Redesigning an antibody Fv against a Streptomyces PqqD family protein

The Fv covered a mostly helical surface of this Streptomyces PqqD family protein, with a hydrophobic patch on one side and an exposed tryptophan near several aspartates on the other. Every structure and verdict on binding here came from computed predictions of the interface, not from measurement.

Target: MFYRISEDLVWIAEEGEVRMYDAASGEFRTLNSTAAEVWPLLAEGATTEAICTEMARRYAPEDPDWGAQVAQDVRTFLAGLAEEGIVTEEEQSVAAEGAS

Starting Fv: VH: DVQLQESGPSLVKPSQTLSLTCSVTGDPSPRFNSSWIRKFPGNRLEYMGYVTIFGIGLYNPSLKSRISITRDTSKNQYYLDLNSVTTEDTATYYCANPFGAYWGQGTLVTVSA VL: DIVLTQSPATLSVTPGNSVSLSCRASQSVEDKLHWYQQKSHESPRLLIKAAYTLISGIPSRFSGSGSGTDFTLSINSVETEDFGMYFCQQFWDIPTTFGGGTKLEIK

Co-folded model of the target and the binder:
Amino acid sequence: MFYRISEDLVWIAEEGEVRMYDAASGEFRTLNSTAAEVWPLLAEGATTEAICTEMARRYAPEDPDWGAQVAQDVRTFLAGLAEEGIVTEEEQSVAAEGAS
Amino acid sequence: DVQLQESGPSLVKPSQTLSLTCSVTGDPSPRFNSSWIRKFPGNRLEYMGYVTIFGIGLYNPSLKSRISITRDTSKNQYYLDLNSVTTEDTATYYCANPFGAYWGQGTLVTVSA
Amino acid sequence: DIVLTQSPATLSVTPGNSVSLSCRASQSVEDKLHWYQQKSHESPRLLIKAAYTLISGIPSRFSGSGSGTDFTLSINSVETEDFGMYFCQQFWDIPTTFGGGTKLEIK
């Protein structure tokens, strides 16, 4: 599973922030520094599991219990973005698994 | 070592907002999230909620819109606000990490007219 | 909500004897269950995480067993420092919930 950024969203990532404009709604939004760390991974097309693993490495090195909590926090954050229409959850296809 | 300390009023009147602070010391960042648990008279424990590393509050549905858990990462502080309290909210309030490995001392809050 | 039922509510034991404390879940929680000890005027202390795993610094006379809906905390050769309250907590589903506790007291 992965999330794809909405095609209606214009965004700029710099210095620990992601500034966004939703052309469909006309609304502006800003992601905070922790959320801004996830955004490049999304933009590169990383899977949800890969994002969770990387954030757990950053925030909870050498502590599996904290790592699991960080991973859950990432999943909650991404689900919230999807609910707001900022991203869309995409199912990982069989063809993608065969390519690896 | 990580240490947690609750602070706030010990007495709150019905219908007011209960506001507590959890101060975390030691090496808490980036490894720390904080949750709130309360213990009622009669030894019943209730998990109230926590705030994620993204600043998102996740709450026990039983507390619905009365609860807010927030954080200030620059101060390593976590905040509980519980609105519209009644005498049923009288309890000892703890902050803890989500896995229960670190707990504060707890603070007794009495809701009384 | 997943209900955890702890039994017995009170358990009287002579130091040196062994005991088992029960926690039963209203539905399967797999191994997602913690055990805590809480002595008078103290905060809860995590003893066993994920049904089986003894926390560093906890005496080896404590052990956990069970899965699914039935869980047991065992204390071999109870010592006077072990008296107090014991709680189980499930972390399988939201909201995470606690059992009502078992009071371990001197006989």
């Amino acid at each position: 599973m992965f999330y794809r950024i909405s095609e209606d969203l214009v965004w700029i990532a710099e210095e620990g922030e992601v500034r966004m404009y939703d052309a469909a709604s006309g609304e502006f939004r800003t992601l905070n520094s922790t959320a801004a760390e996830v955004w490049p991974l999304l933009a590169e097309g990383a899977t949800t599991e890969a994002i969770c693993t990387e954030m757990a490495r950053r925030y909870a090195p050498e502590d599996p219990d904290w790592g699991a909590q960080v991973a859950q926090d990432v999943r909650t954050f991404l689900a919230g973005l999807a609910e707001e229409g900022i991203v869309t959850e995409e199912e990982q296809s069989v063809a993608a698994e065969g390519a690896s | 070592d990580v240490q947690l300390q609750e602070s706030g009023p010990s007495l709150v009147k019905p219908s007011q907002t209960l506001s507590l602070t959890c101060s975390v010391t030691g090496d808490p960042s980036p490894r720390f999230n904080s949750s709130w648990i309360r213990k009622f008279p009669g030894n019943r424990l209730e998990y109230m909620g926590y705030v994620t590393i993204f600043g998102i509050g996740l709450y026990n549905p039983s507390l619905k819109s009365r609860i807010s858990i927030t954080r200030d990462t620059s101060k390593n502080q976590y905040y509980l606000d519980l609105n519209s309290v009644t005498t049923e909210d009288t309890a000892t309030y703890y902050c803890a990490n989500p896995f229960g490995a670190y707990w504060g001392q707890g603070t007794l809050v009495t809701v009384s007219a | 909500d997943i209900v955890l039922t702890q039994s017995p509510a009170t358990l009287s034991v002579t130091p040196g004897n062994s005991v088992s404390l029960s926690c039963r879940a209203s539905q399967s929680v797999e191994d997602k269950l913690h055990w805590y000890q809480q002595k008078s005027h103290e905060s809860p202390r995590l003893l066993i995480k994920a049904a089986y795993t003894l926390i560093s610094g906890i005496p080896s006379r404590f052990s956990g067993s069970g899965s699914g809906t039935d869980f047991t905390l065992s204390i071999n050769s109870v010592e006077t420092e072990d008296f107090g309250m014991y709680f189980c907590q499930q972390f399988w589903d939201i909201p995470t919930t606690f059992g009502g506790g078992t009071k371990l007291e001197i006989k």

Numbering runs sequentially along each chain. Binder residues are marked VH or VL, and unmarked residues belong to the target. Each design was built on and compared with the best so far, the incumbent, initially the starting Fv.

Design 1. VH R31W+I56L replaced an arginine lying against Tyr59 and an isoleucine against Phe77. The pair made for a far worse predicted binder. No reliable complex emerged, so neither the bulky indole nor the shifted branching could be singled out.

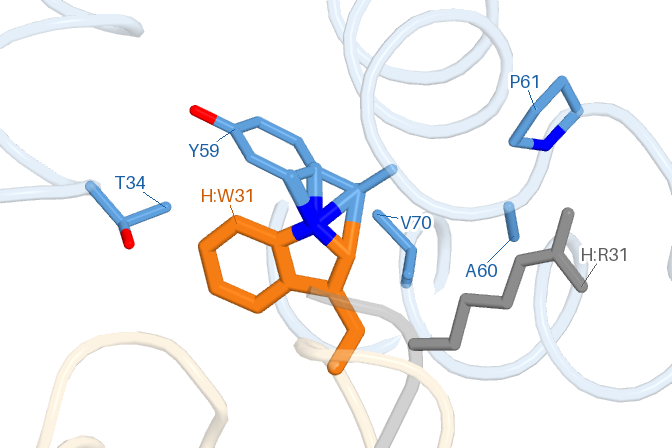
VH R31W near Tyr59 and Pro61, with the old side chain gray, the new one orange and target residues blue. Each close-up shows one of several predicted models, with close polar atoms joined by dashes; the text counts only contacts that most of the models share.

Design 2. VH F32Y+T52R+P98E changed both VH Phe32 and Pro98, which touched Trp66, and VH Thr52, which touched Asp73. Were the Fv to take these on, a large loss of binding would be expected. Its placement became uncertain. Arginine may have been too long for the threonine's space, or glutamate unwelcome near Asp65.

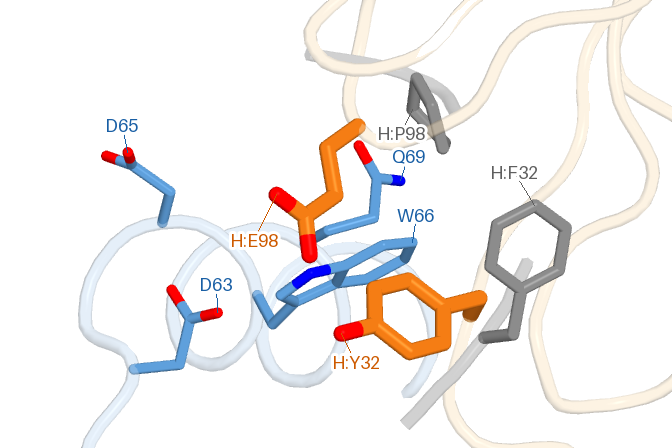
VH F32Y+P98E, laid onto the incumbent's pose, near Asp65, Trp66 and Gln69.

Design 3. VH P30Y+F54M+N97R+F99G altered two aromatic contacts: VH Phe54 sat among Thr34, Ala35, Val38, Asp73, Val74 and Phe77, and VH Phe99 against Asp65, Trp66 and Gln69. VH Asn97 touched Trp66, while VH Pro30 had no stable partner. The modelled outcome was a large loss, with no dependable pose. Removing both rings plausibly cost too much hydrophobic contact.

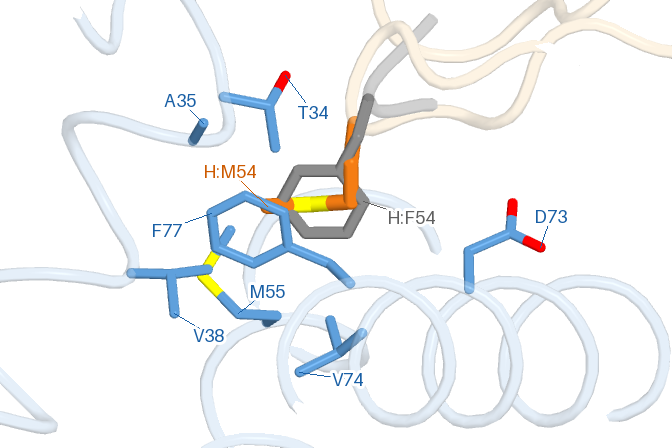
VH F54M near Thr34, Val38, Val74 and Phe77.

Design 4. VH I53P+I56L+F99M revisited the Phe77 and Trp66 contacts and replaced VH Ile53, which touched Tyr59 and made backbone hydrogen bonds to Thr34 and Asp73. This made for a much weaker predicted binder, which could not be placed reliably. Proline lacks a backbone NH and restricts loop shape, so it may have disrupted that bonding.

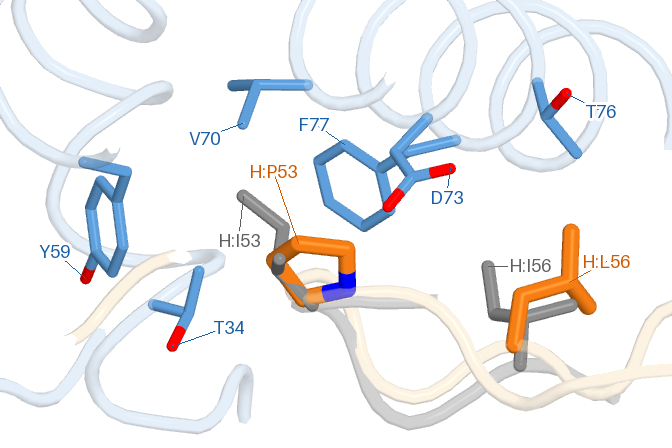
VH I53P+I56L, laid onto the incumbent's pose, near Thr34, Asp73 and Phe77.

Design 5. VH P30I+R31S+T52S+F99K changed the unengaged proline and residues touching Tyr59, Asp73 and Trp66, respectively. Adopting them would mean a loss of predicted binding. The serines kept the old partners and VH Ile30 found none. VH Lys99 formed a salt bridge with Asp63, which apparently did not repay the ring's lost contacts around Trp66.

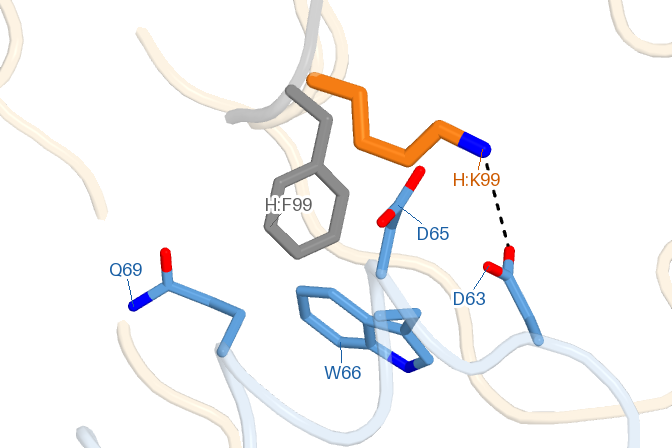
VH F99K near Asp63, Asp65 and Trp66.

Design 6. VH Y50R+N97D+F99D replaced a tyrosine hydrogen-bonded to Gln69 and Asp73, plus two residues touching Trp66. The computed outcome for engagement was a loss. VH Arg50 paired with Asp73, but VH Asp97 lost contact and VH Asp99 sat near Asp63, probably repelling it. VL Lys49 also switched its salt bridge from Asp65 to Asp63.

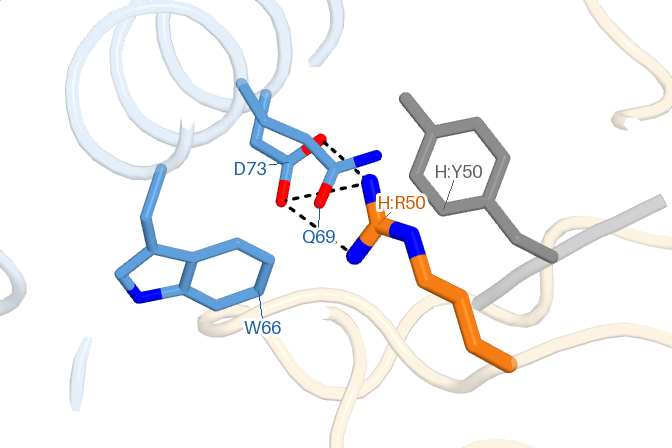
VH Y50R near Gln69 and Asp73.

Design 7. VH R31V+Y50V+T52K replaced the arginine on Tyr59, the hydrogen-bonding tyrosine and the threonine against Asp73. The model made this a far worse binder and gave no trustworthy pose. Valine could not supply the tyrosine's hydrogen bonds, and lysine may have crowded the space beside Asp73 despite its complementary charge.

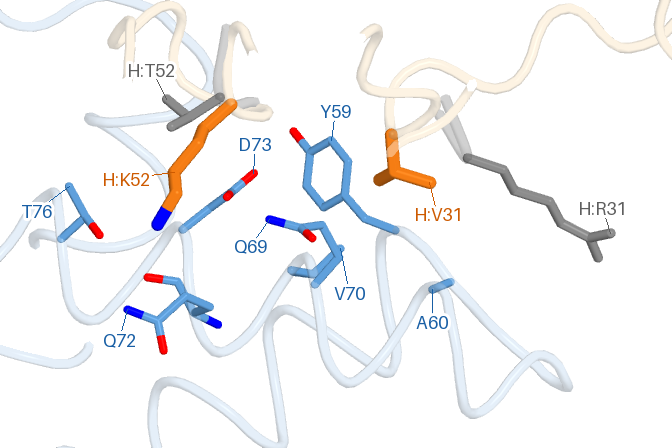
VH R31V+T52K, laid onto the incumbent's pose, near Tyr59, Gln69 and Asp73.

Design 8. VH R31A+P98S and VL K49D changed contacts with Tyr59 and Trp66, along with the lysine salt-bridged to Asp65. With these, a steep drop in binding would be expected. The complex was left uncertain, but reversing the charge opposite Asp65 was a reasonable suspect.

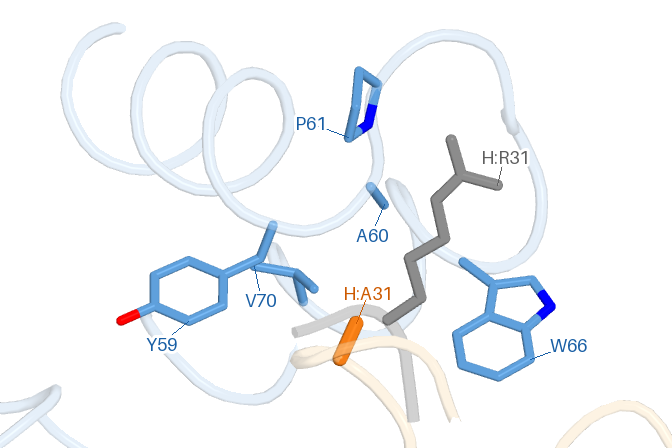
VH R31A near Tyr59, Pro61 and Trp66.

Design 9. VH R31V+N33D+T52K altered the Tyr59 and Asp73 contacts and an asparagine that only grazed Trp66. The predicted outcome was a large loss, without a settled pose. Trading a positive charge for a negative one in CDR-H1 may have suited this acidic surface poorly.

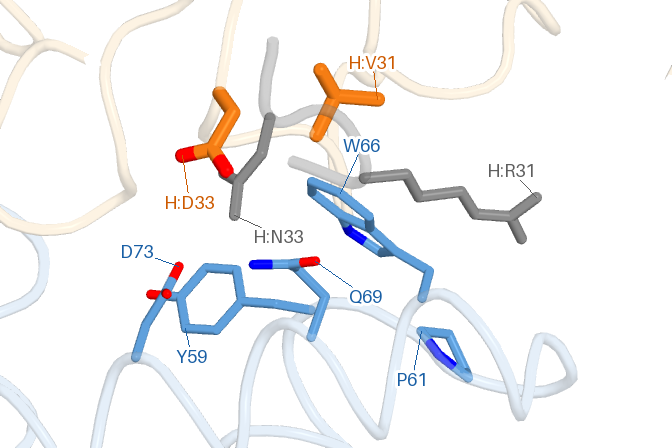
VH R31V+N33D near Tyr59, Trp66 and Asp73.

Design 10. VH R31S+N33D changed just the arginine on Tyr59 and the asparagine at the edge of Trp66. It made for a far poorer predicted binder, with no credible placement. VH Ser31 had been compatible with a defined complex in design 5, so suspicion leaned toward the aspartate.

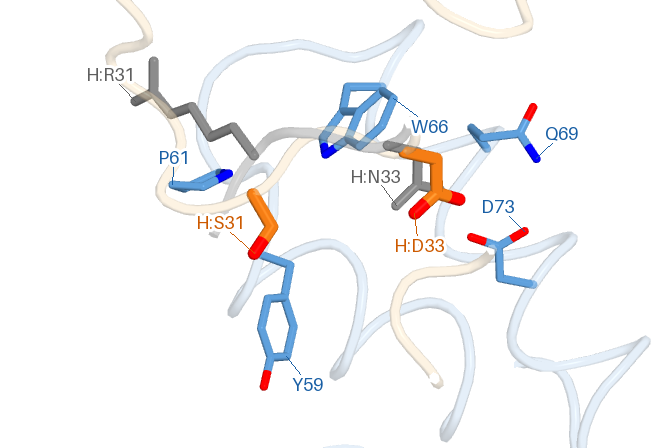
VH R31S+N33D near Tyr59, Trp66 and Gln69.

Design 11. VH P98V+F99L replaced the proline on Trp66 and the phenylalanine against Asp65, Trp66 and Gln69. Were the Fv to take these on, predicted binding would improve, and this became the incumbent. VH Val98 touched Trp66 and Gln69, while VH Leu99 kept Asp65 and Trp66. VH Tyr50 lost its close packing with Gln69 but kept the hydrogen bond. The aliphatic pair probably fitted the indole better, although neither replacement was tested alone.

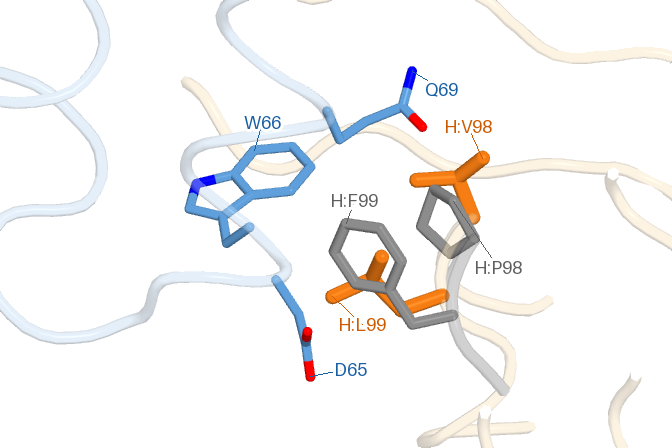
VH P98V+F99L near Asp65, Trp66 and Gln69.

Design 12. VH P28F+R31K+I56M and VL W92D changed the residues against Tyr59 (VH Arg31) and Phe77 (VH Ile56), plus two without stable target contacts. The computed outcome was an improvement, and all four were carried forward. VH Lys31 and Met56 kept the same partners and the other two remained unengaged, so the contacts did not explain the gain.

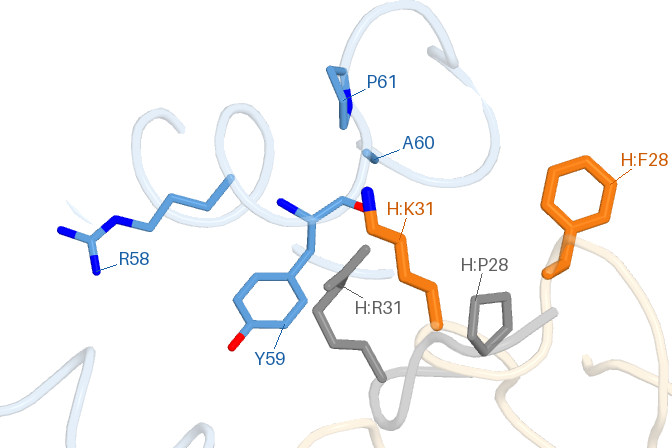
VH R31K+P28F near Arg58, Tyr59 and Pro61.

Design 13. VH F32Y+G100M and VL I55L replaced a phenylalanine that by now only brushed Trp66 and two residues with no lasting target contact. They made for a better predicted binder and the next incumbent. None of the new side chains steadily touched the target, but VH Lys31 gained a salt bridge to Asp63 while VH Asn33 lost contact with Trp66. The benefit may have come indirectly, through loop positioning.

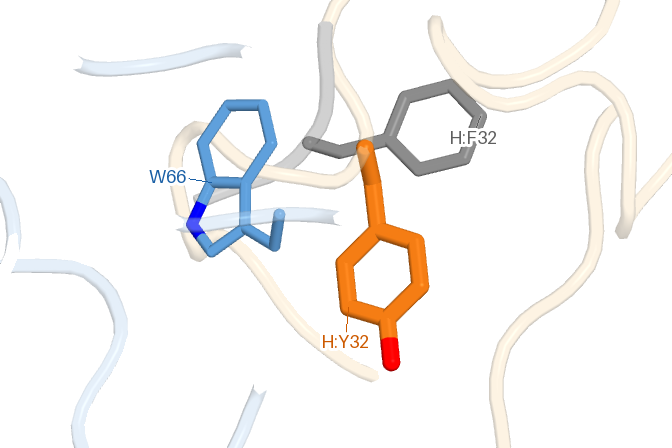
VH F32Y near Trp66.

Design 14. VH Y50F+F54V+L58D altered the tyrosine bonded to Gln69 and Asp73, the ring in the hydrophobic patch and a leucine against Thr76. Taking these on would bring a large predicted loss. No reliable pose remained, perhaps because the design removed a hydrogen-bonding hydroxyl and much nonpolar surface together.

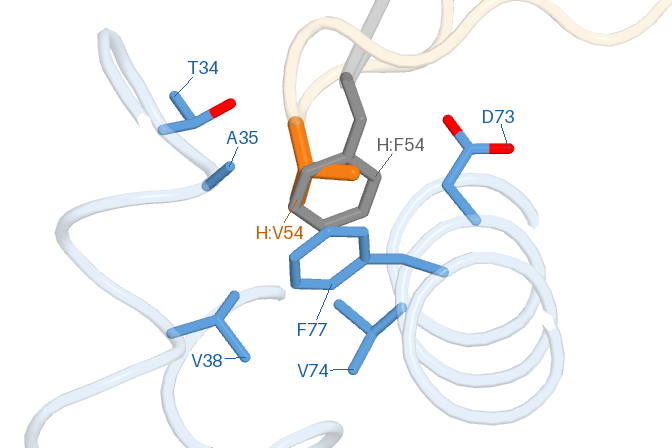
VH F54V near Ala35, Val38, Val74 and Phe77.

Design 15. VH Y50H+I53Y+L58Y replaced that same tyrosine, the isoleucine now against Thr34, Trp66, Val70 and Asp73, and the leucine on Thr76. The modelled outcome was a large loss. VH His50 and the VH Tyr53 backbone still bonded to Asp73, but the hydrogen bonds to Gln69 and Thr34 disappeared. VH Tyr53 reached Tyr59, which VH Pro30 no longer touched, and VL Ile94 joined VH Tyr58 on Thr76. The larger rings may have shifted the fit.

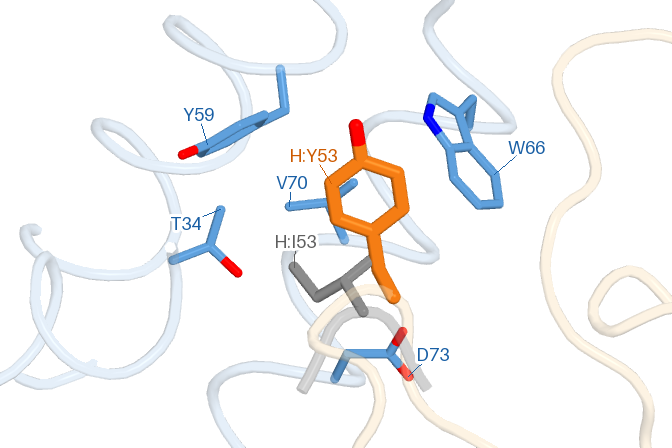
VH I53Y near Thr34, Tyr59, Val70 and Asp73.

Design 16. VH T52N+F54L+L58T changed residues against Asp73, the hydrophobic patch and Thr76, respectively. The result was a much worse predicted binder. VH Asn52 kept Asp73, but VH Leu54 no longer reached Val38, VH Thr58 lost Thr76, and VH Ile53 traded Trp66 for Tyr59. The smaller side chains at VH 54 and 58 likely left the surface underfilled.

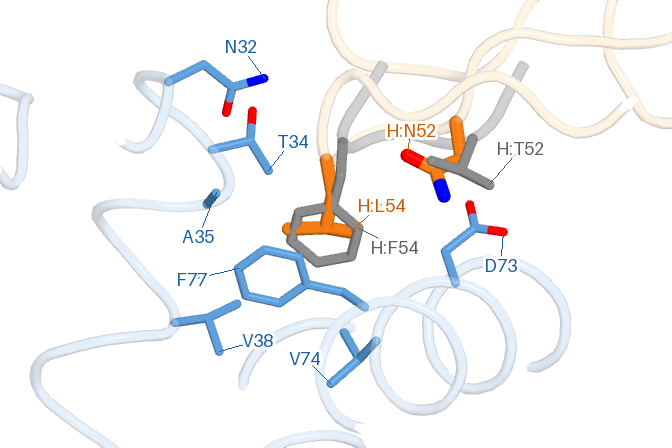
VH T52N+F54L near Val38, Asp73 and Phe77.

Design 17. VH K31S+I53A replaced the lysine that paired with Asp63 and touched Trp66, and the isoleucine lying between Thr34 and Val70. Were the Fv to adopt both, binding would be expected to fall sharply. Its position became uncertain, plausibly because a salt bridge and central packing were removed at once.

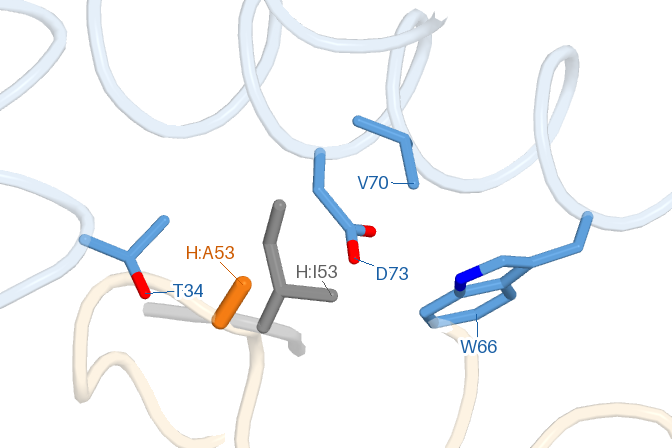
VH K31S+I53A's alanine replacement near Thr34, Trp66, Val70 and Asp73.

Design 13 was the overall best, with a confidently modelled interface and far better predicted binding than the start. It carried VH P28F+R31K+F32Y+I56M+P98V+F99L+G100M and VL I55L+W92D.

Final Fv: VH: DVQLQESGPSLVKPSQTLSLTCSVTGDFSPKYNSSWIRKFPGNRLEYMGYVTIFGMGLYNPSLKSRISITRDTSKNQYYLDLNSVTTEDTATYYCANVLMAYWGQGTLVTVSA VL: DIVLTQSPATLSVTPGNSVSLSCRASQSVEDKLHWYQQKSHESPRLLIKAAYTLLSGIPSRFSGSGSGTDFTLSINSVETEDFGMYFCQQFDDIPTTFGGGTKLEIK

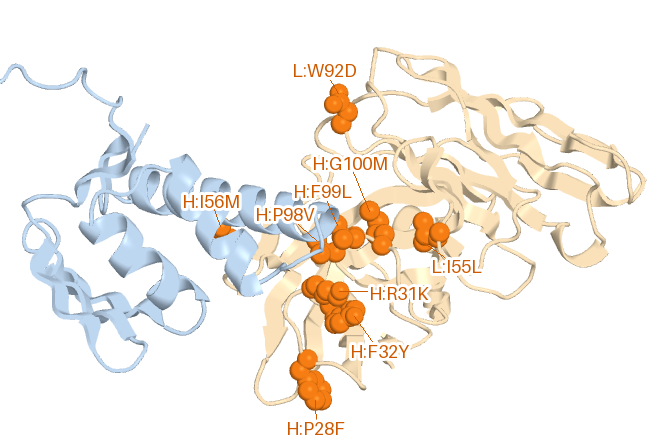
The final complex, with the target pale blue, the Fv pale orange and side chains that differ from the start as orange spheres.

Since replacements always came in groups, the lessons for single positions are inferences. The predictions favored keeping the CDR-H2 core: an aromatic VH Phe54 reaching Val38, Val74 and Phe77, VH Ile53 with its backbone bonds to Thr34 and Asp73, VH Tyr50 bonding to Gln69 and Asp73, a compact VH Thr52, and a nonpolar VH Leu58 on Thr76. Around Trp66 they favored the aliphatic VH Val98 and Leu99, with VH Lys31 and VL Lys49 meeting Asp63 and Asp65. They disfavored acidic side chains facing that region, long basic ones at VH 52, smaller ones at VH 54, and trading hydrophobic contact for a salt bridge.